# Substitutions in a nanobody against a Bacillales helix-turn-helix protein

The target was a helix-turn-helix domain-containing protein from Bacillales, and the sequence used may represent only one domain of it.

Target sequence: MKKNKNLLDMTASLLKEGSPDLRESLEGLSPVYAKIIFARRIQCGYTQEQLASKAKTGLKTISRAEGGFDNLSTATYDKIFNALNLSIKDIAEAMIQLQANNDELAATSR

Starting nanobody: DVQLVESGGGLVQAGGSLRLSCAASGFTFSNYAMYWGRQAPGKGREWVSFISINGAQTAYASSVKGRFTISRDNAKNTLYLQMNNLKPEDTALYYCAKIGIGGYGGADSWGQGTQVTVSS

This is the structural model for those sequences.
């Protein structure tokens, strides 16, 4: 018997990346942004160091962003989102998909 | 219009090999992470393998790790799955899927699939 909650959780686990718990971490914008940034970084194939370089910021800043810290500036998030080539529309779409993944706790259906 | 067309399936004896292809059109293939999934009769869909946009990150379900290899050719808009040492439990409809550019964890499009049948 296998359990597949969603593709990102499975991919993150197999790449041995720390992965936020989607269901428990959706309170507030900082945790939501953390999940979006983490997911897109994995999709792009970047390490945290590579993302920091592309965003012209520090590795600690990326680690904080992916950890859901709530005291990062909007300017900091803009640099990270731009480095990940994420528009406002992309971010909104990601938020909707995060909700859909939580609603699909049976995960392997519709 | 997004189209994903799988090919390369068929009937093969256990221990054999197949190479699946997924031809992509209607979107900029090189902007999207991709994965292979499969669905056996009477079972839910399960993921098989993932590949990042730049190909540097790959992942495999434990049931296929060491036997299957995902790759992509962004110049040819094609995703591949090399399947070696096939087992009867690998029998399934195999489909490729496009992961949404801003999406978290989910496929936003997938193909109709190609059937793989492994006889003992």
């Amino acid at each position: 018997m296998k359990k597949n909650k969603n593709l990102l959780d499975m991919t993150a686990s197999l790449l041995k990346e720390g992965s936020p718990d989607l269901r428990e971490s959706l309170e507030g914008l900082s945790p939501v942004y953390a999940k979006i940034i983490f997911a897109r970084r994995i999709q792009c194939g970047y390490t945290q160091e590579q993302l920091a370089s592309k965003a012209k910021t520090g590795l600690k800043t990326i680690s904080r962003a992916e950890g859901g810290f709530d005291n990062l500036s909007t300017a900091t998030y803009d640099k990270i989102f731009n480095a990940l080539n994420l528009s406002i529309k992309d971010i909104a779409e990601a938020m909707i998909q995060l909700q859909a993944n939580n609603d699909e706790l049976a995960a392997t259906s519709r | 219009d997004v189209q994903l067309v799988e090919s390369g399936g068929g009937l093969v004896q256990a221990g054999g090999s197949l190479r699946l292809s997924c031809a992509a059109s209607g979107f900029t293939f090189s902007n999207y992470a991709m994965y292979w999934g499969r669905q056996a009769p009477g079972k839910g869909r399960e993921w098989v393998s993932f590949i990042s946009i730049n190909g540097a990150q790959t992942a495999y379900a434990s049931s296929v790790k060491g036997r299957f290899t995902i790759s992509r050719d962004n110049a040819k808009n094609t995703l591949y799955l090399q399947m070696n040492n096939l087992k009867p439990e690998d029998t399934a409809l195999y489909y490729c899927a496009k992961i949404g550019i801003g999406g978290y964890g989910g496929a936003d499009s997938w193909g109709q699939g190609t059937q793989v049948t492994v006889s003992s």

The site was mostly helical. It included a largely hydrophobic stretch from target L7 to L15, a helix carrying K35 to C44 and ending in a loop at G45, and a helical surface from D90 to N101. Numbering is sequential along each chain and follows no antibody convention.

All structures and binding effects described here were computed, and none has been checked by experiment. Each step made one substitution in the running best, initially the starting nanobody, and was compared with it.

## Step 1: A33Y

A33Y, in CDR1, was predicted to impair binding severely. The alanine had rested against target Q43, and with tyrosine the nanobody could not be placed reliably. There was probably too little room for a ring where a methyl group had fitted.

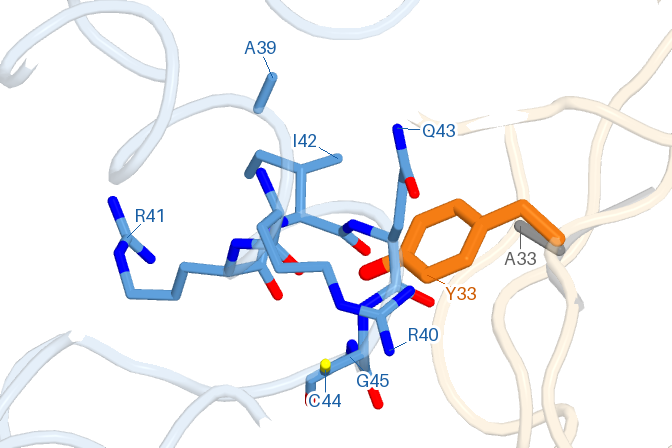
A33Y overlaid on the earlier pose, with the old side chain gray, the new one orange and target residues, including I42, Q43 and C44, blue. Each close-up shows one of several predicted models, with close polar atoms joined by dashes; a bond that most other predictions lack is treated as absent in the text.

## Step 2: F50T

With F50T in CDR2, the nanobody was predicted to bind far more weakly. The phenyl ring had lain against target T11 and I42, a surface that a small, polar threonine would probably cover poorly. The variant gave no dependable pose.

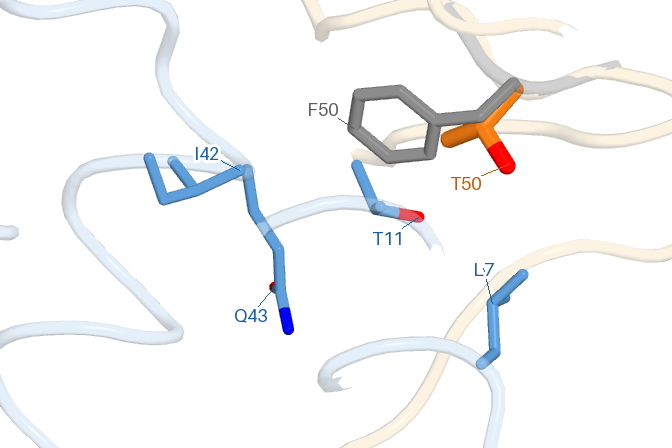
F50T overlaid on the earlier pose, near target T11 and I42.

## Step 3: Y104N

The CDR3 substitution Y104N was predicted to impair binding. Tyrosine had touched target L8, L22, K35, A39 and L98, while its backbone hydrogen-bonded to target N101. The variant's placement was uncertain, but asparagine seemed too short and polar for such greasy surroundings.

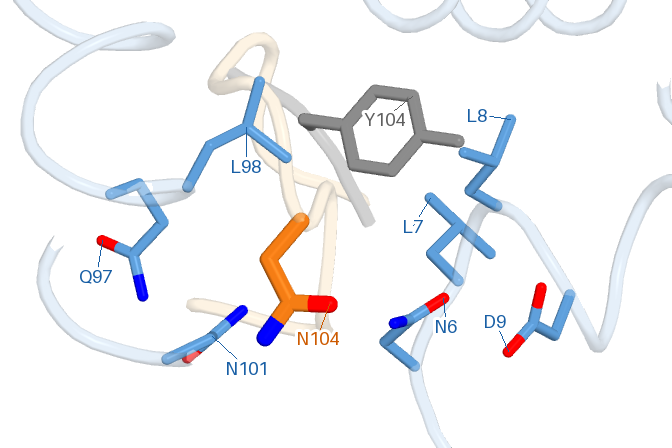
Y104N with target L8, L98 and N101.

## Step 4: F50I

F50I was predicted to bind much more weakly. No trustworthy pose showed whether isoleucine could take over the contacts with target T11 and I42. Hydrophobicity alone was apparently insufficient, perhaps because a branched side chain cannot reproduce a flat ring.

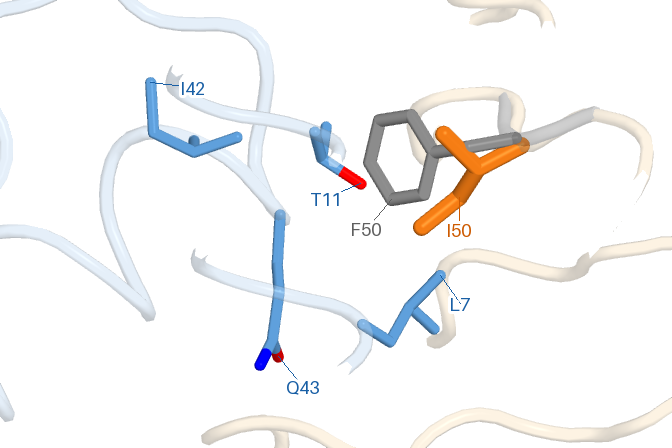
F50I superposed on the earlier pose beside target L7, T11 and I42.

## Step 5: G102R

Introducing G102R into CDR3 was predicted to impair binding. Glycine had only grazed target A94 and Q97, and the arginine variant had no well-defined placement. Crowding or an altered loop conformation was possible, but the contacts did not establish a cause.

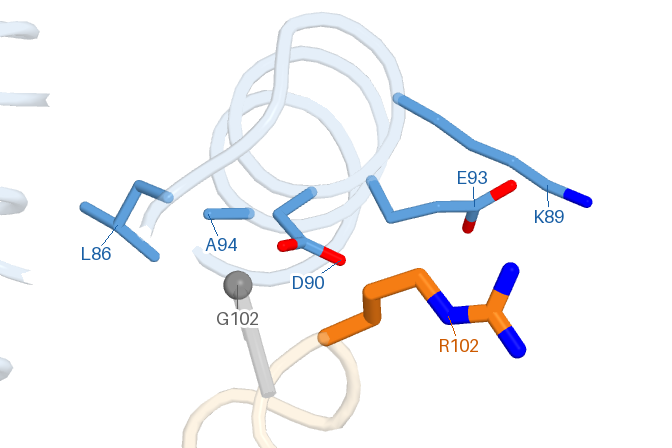
G102R near target D90, E93 and A94.

## Step 6: N54M

N54M, in CDR2, left predicted binding about the same and was not kept. Asparagine had hydrogen-bonded to the backbone of target C44, whereas methionine found no consistent partner. The pose shifted, bringing binder I101 onto target L86 and taking framework W47 off target L14, so gains and losses may have balanced.

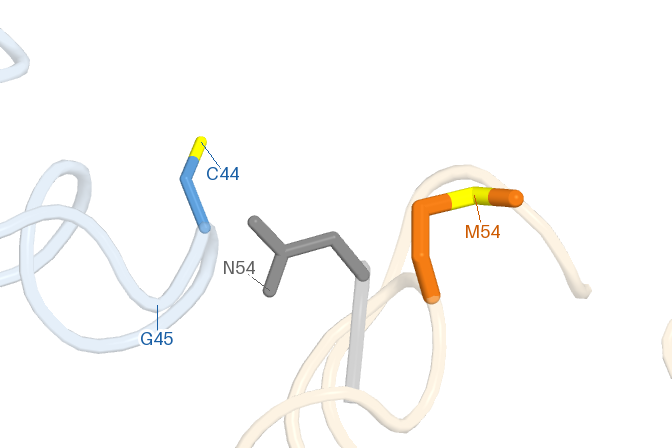
N54M beside target C44 and G45.

## Step 7: F50R

The F50R variant was predicted to bind more weakly, though the penalty was smaller than for threonine or isoleucine. No reliable arrangement replaced the ring's packing against target T11 and I42. A charge was probably unwelcome there, and the contacts left the milder loss unexplained.

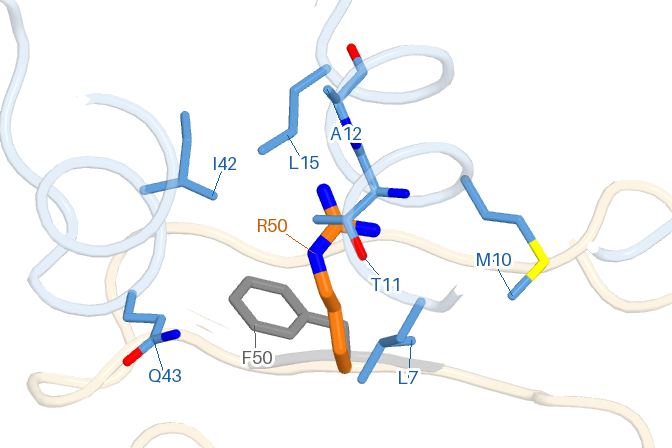
F50R overlaid on the earlier pose, with target T11, L15 and I42.

## Step 8: I53G

I53G, in CDR2, was predicted to improve binding and became the running best. Glycine gave up the isoleucine's packing against target Q43 and C44 but preserved the main-chain hydrogen bond with Q43. Binder N54 gained a backbone-to-backbone hydrogen bond with target C44, and the backbone of binder I101 now bonded to target Q43. Removing a branched side chain may have let the loops settle around the end of this helix, where backbone groups are available for pairing.

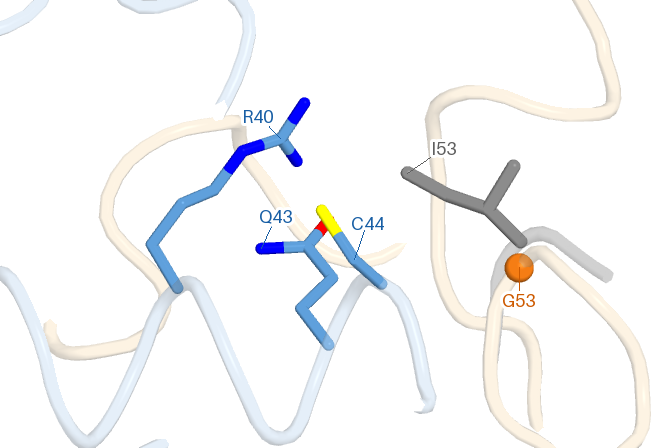
I53G with target R40, Q43 and C44.

## Step 9: Y104L

On the G53 background, Y104L was predicted to bind about as tightly as the running best, and tyrosine was retained. It had contacted target L8, L22, K35, A39, Q97 and L98 and hydrogen-bonded to the K35 backbone. Leucine touched target A39, A94 and L98, suggesting that a sizeable hydrophobic side chain sufficed in this pose.

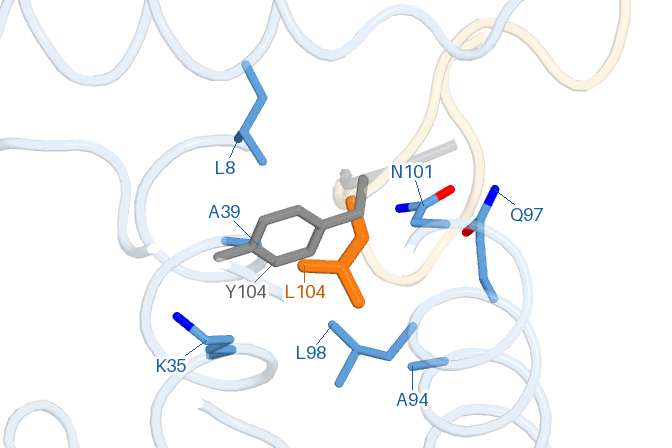
Y104L among target K35, A39, A94 and L98.

## Step 10: A107I

With A107I in CDR3, the nanobody was predicted to bind more tightly, and the substitution was carried forward alongside G53. Alanine had merely brushed target N4, whereas isoleucine reached target L7 and L105, natural partners for an aliphatic side chain.

The pose also shifted. Binder Y35 gained a hydrogen bond to target T11, and binder W47 and F50 met target L105 and L15, respectively. Meanwhile, binder I99 left target L7, and binder Y104 lost its bond to the target K35 backbone. The benefit may have come from both the new packing and this resettling.

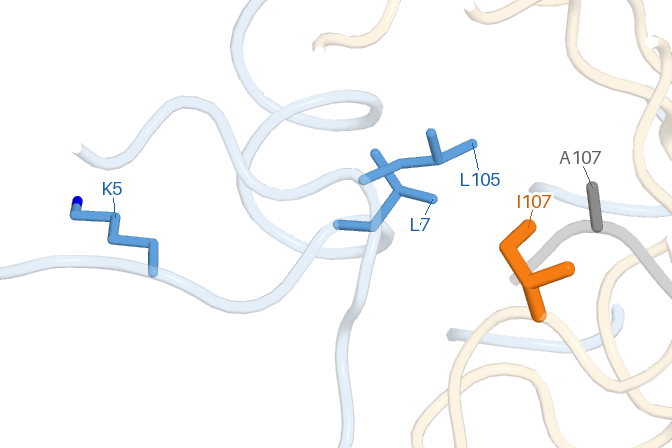
A107I near target K5, L7 and L105.

## Step 11: I99M

I99M, also in CDR3, was predicted to improve binding and joined G53 and I107 in the running best. Methionine kept the isoleucine's contact with target Q43 and added target L8, plausibly because its unbranched, flexible chain reached farther. The backbone of binder Y104 gained a hydrogen bond to target N6, while binder W47 and Y95 lost contact with target L105.

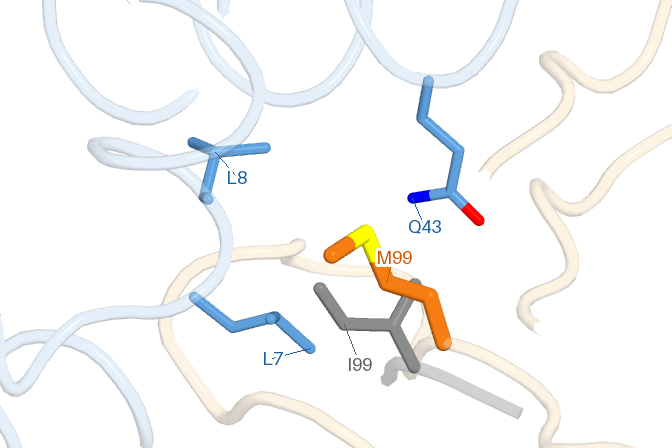
I99M with target L7, L8 and Q43.

## Step 12: F50D

F50D was predicted to impair binding greatly. Phenylalanine by now lay against target T11 and L15, and the aspartate variant could not be positioned with confidence. Burying a short, charged side chain beside leucine would be expected to cost hydration while returning little packing.

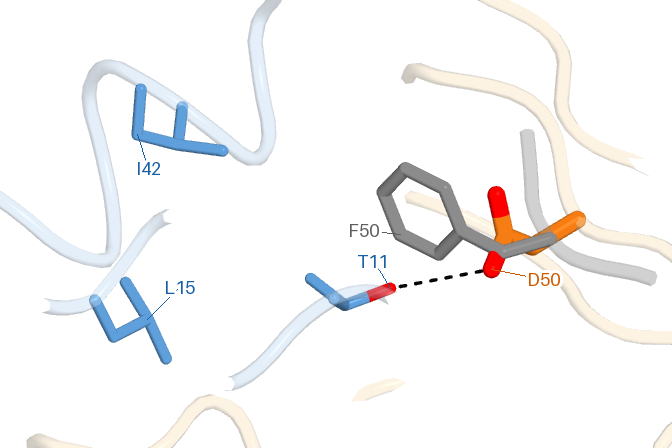
F50D beside target T11, L15 and I42.

## Step 13: N54Q

The nanobody carrying N54Q was predicted to bind more weakly. Asparagine had paired its backbone with target C44, hydrogen-bonded to the C44 and G45 main chain, and touched G45. Glutamine held no lasting contact. Binder I101 also left target R40, and binder Y104 lost its bond to target N6, although binder Y35 and W47 picked up target L105 and W47 reached target L7. Asparagine was more engaged than in step 6, which may explain why replacing it now carried a cost.

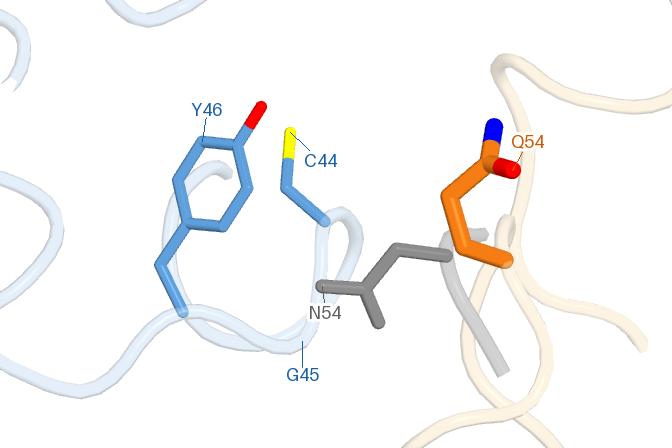
N54Q next to target C44, G45 and Y46.

## Step 14: F50W

F50W was predicted to bind far more weakly. Tryptophan contacted target I42 in place of T11 and L15. The hydrogen bond from binder Y35 to target T11 disappeared, as did the packing of binder Q57 on target G45 and binder I101 on target R40. The larger ring probably disturbed the fit of its neighbors, so aromatic character alone seemed insufficient.

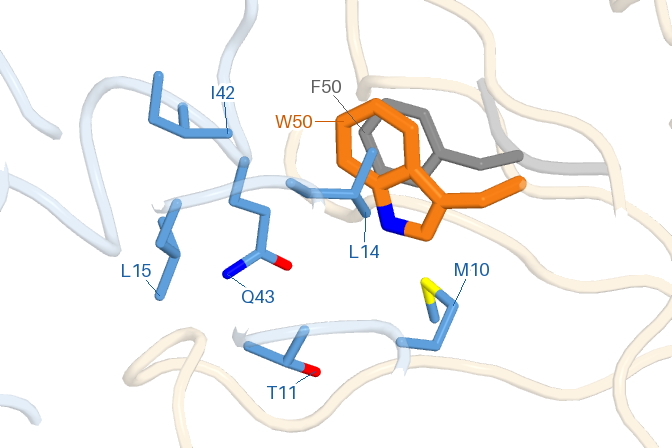
F50W among target T11, L15 and I42.

## Step 15: Y104L

Repeated with I107 and M99 present, Y104L was predicted to impair binding severely. Leucine retained contact with target L8, K35, A39 and L98. However, it lacked the tyrosine's packing against target N6 and D9, its hydrogen bond to D9, and its backbone bonds to N6 and N101. New contacts of binder W47 with target L7 and binder A59 with target L15 evidently did not compensate. Since step 9, tyrosine seemed to have acquired a polar role that leucine could not fill.

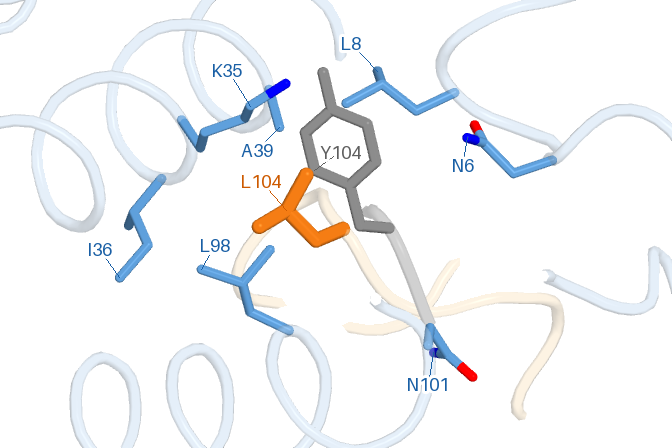
Y104L with target N6, L8, K35 and N101.

## Step 16: Y35I

Y35I, in CDR1, was predicted to bind much more weakly. Isoleucine kept contact with target L7 and added M10, but could not supply the tyrosine's hydrogen bond to target T11. In the shifted pose, binder W47 moved from target L14 to L7, binder F50 exchanged target T11 and L15 for M10, and binder Y104 met target L15. Tyrosine had probably helped hold this helix in register.

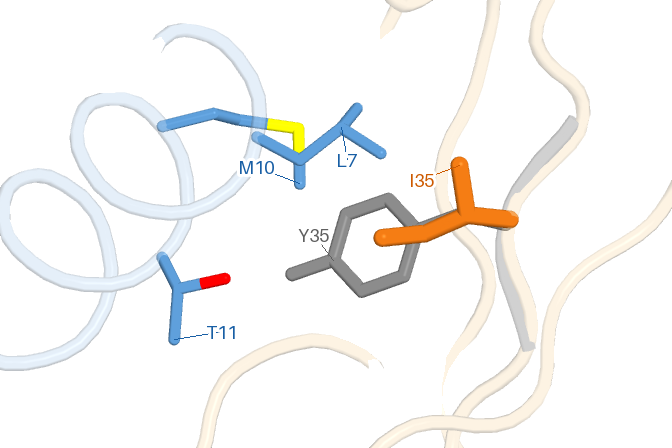
Y35I beside target L7, M10 and T11.

## Step 17: Y35W

Y35W was predicted to impair binding greatly. Tryptophan likewise touched target L7 and M10 without the bond to T11. Binder W47 again traded target L14 for L7, binder I101 left target R40, and binder Y104 lost its bond to target N6. Similar losses with a smaller and a larger residue pointed to tyrosine's particular shape and hydroxyl group.

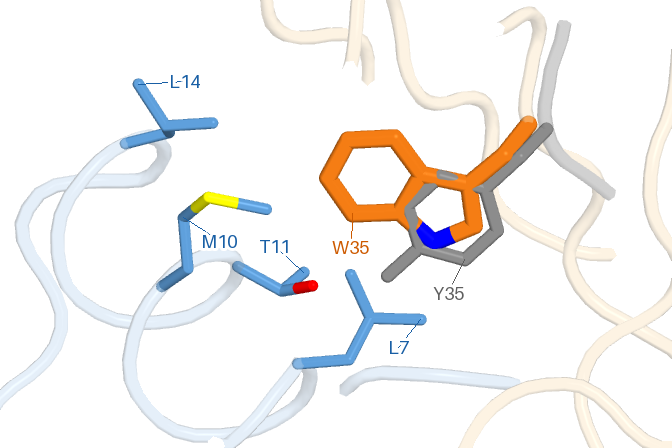
Y35W with target L7, M10, T11 and L14.

## Step 18: A33N

With A33N, the nanobody was predicted to bind far more weakly. Alanine had both touched target Q43 and hydrogen-bonded to it through the backbone, and the variant yielded no convincing pose. Together with A33Y, this suggested that even modest extra bulk was hard to accommodate.

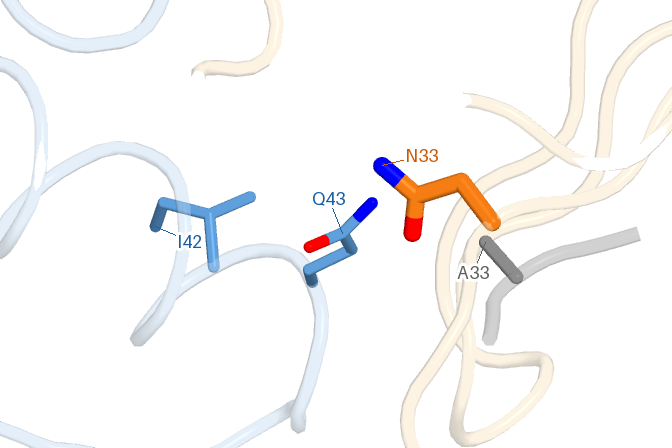
A33N beside target I42 and Q43.

## The best design

The best design in the series combined I53G, A107I and I99M. It was predicted to bind far more tightly than the starting nanobody, and its interface was modeled with confidence.

Final sequence: DVQLVESGGGLVQAGGSLRLSCAASGFTFSNYAMYWGRQAPGKGREWVSFISGNGAQTAYASSVKGRFTISRDNAKNTLYLQMNNLKPEDTALYYCAKMGIGGYGGIDSWGQGTQVTVSS

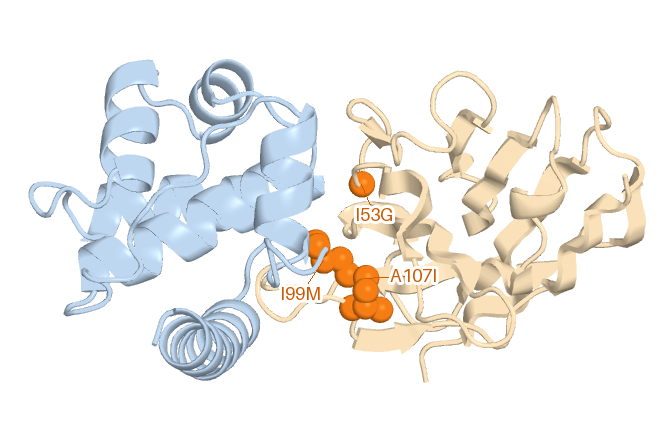
The final complex, with the target pale blue, the nanobody pale orange and the substitutions I53G, I99M and A107I marked by orange spheres.

## What this target wants from a binder

The predictions favored a close backbone fit around target Q43, C44 and G45. Binder A33, G53, G100 and I101 all hydrogen-bonded to Q43 through their main chains, while binder N54 engaged the end of the helix. That region was best served by alanine at binder position 33, glycine at 53 and asparagine at 54.

Along target L7 to L15, the models preferred hydrophobic side chains of specific shapes. Binder F50 covered target T11 and L15, and binder Y35 combined packing on target L7 with a hydrogen bond to T11. A flexible methionine at binder position 99 bridged target L8 and Q43, and isoleucine at 107 reached target L7. Binder Y104 offered both a ring for the surface around target L8, A39 and L98 and a hydroxyl for target D9. Binder N31, W47, Q57, A59, G100 and I101 also lay in the interface, but their preferences were untested.

The predictions argued against enlarging binder A33, placing arginine at 102, lengthening N54 to glutamine, or exchanging F50 or Y35 for any of the alternatives tried. They also favored keeping Y104, where a leucine tolerated in one background was predicted to be very costly once the surrounding interface had changed.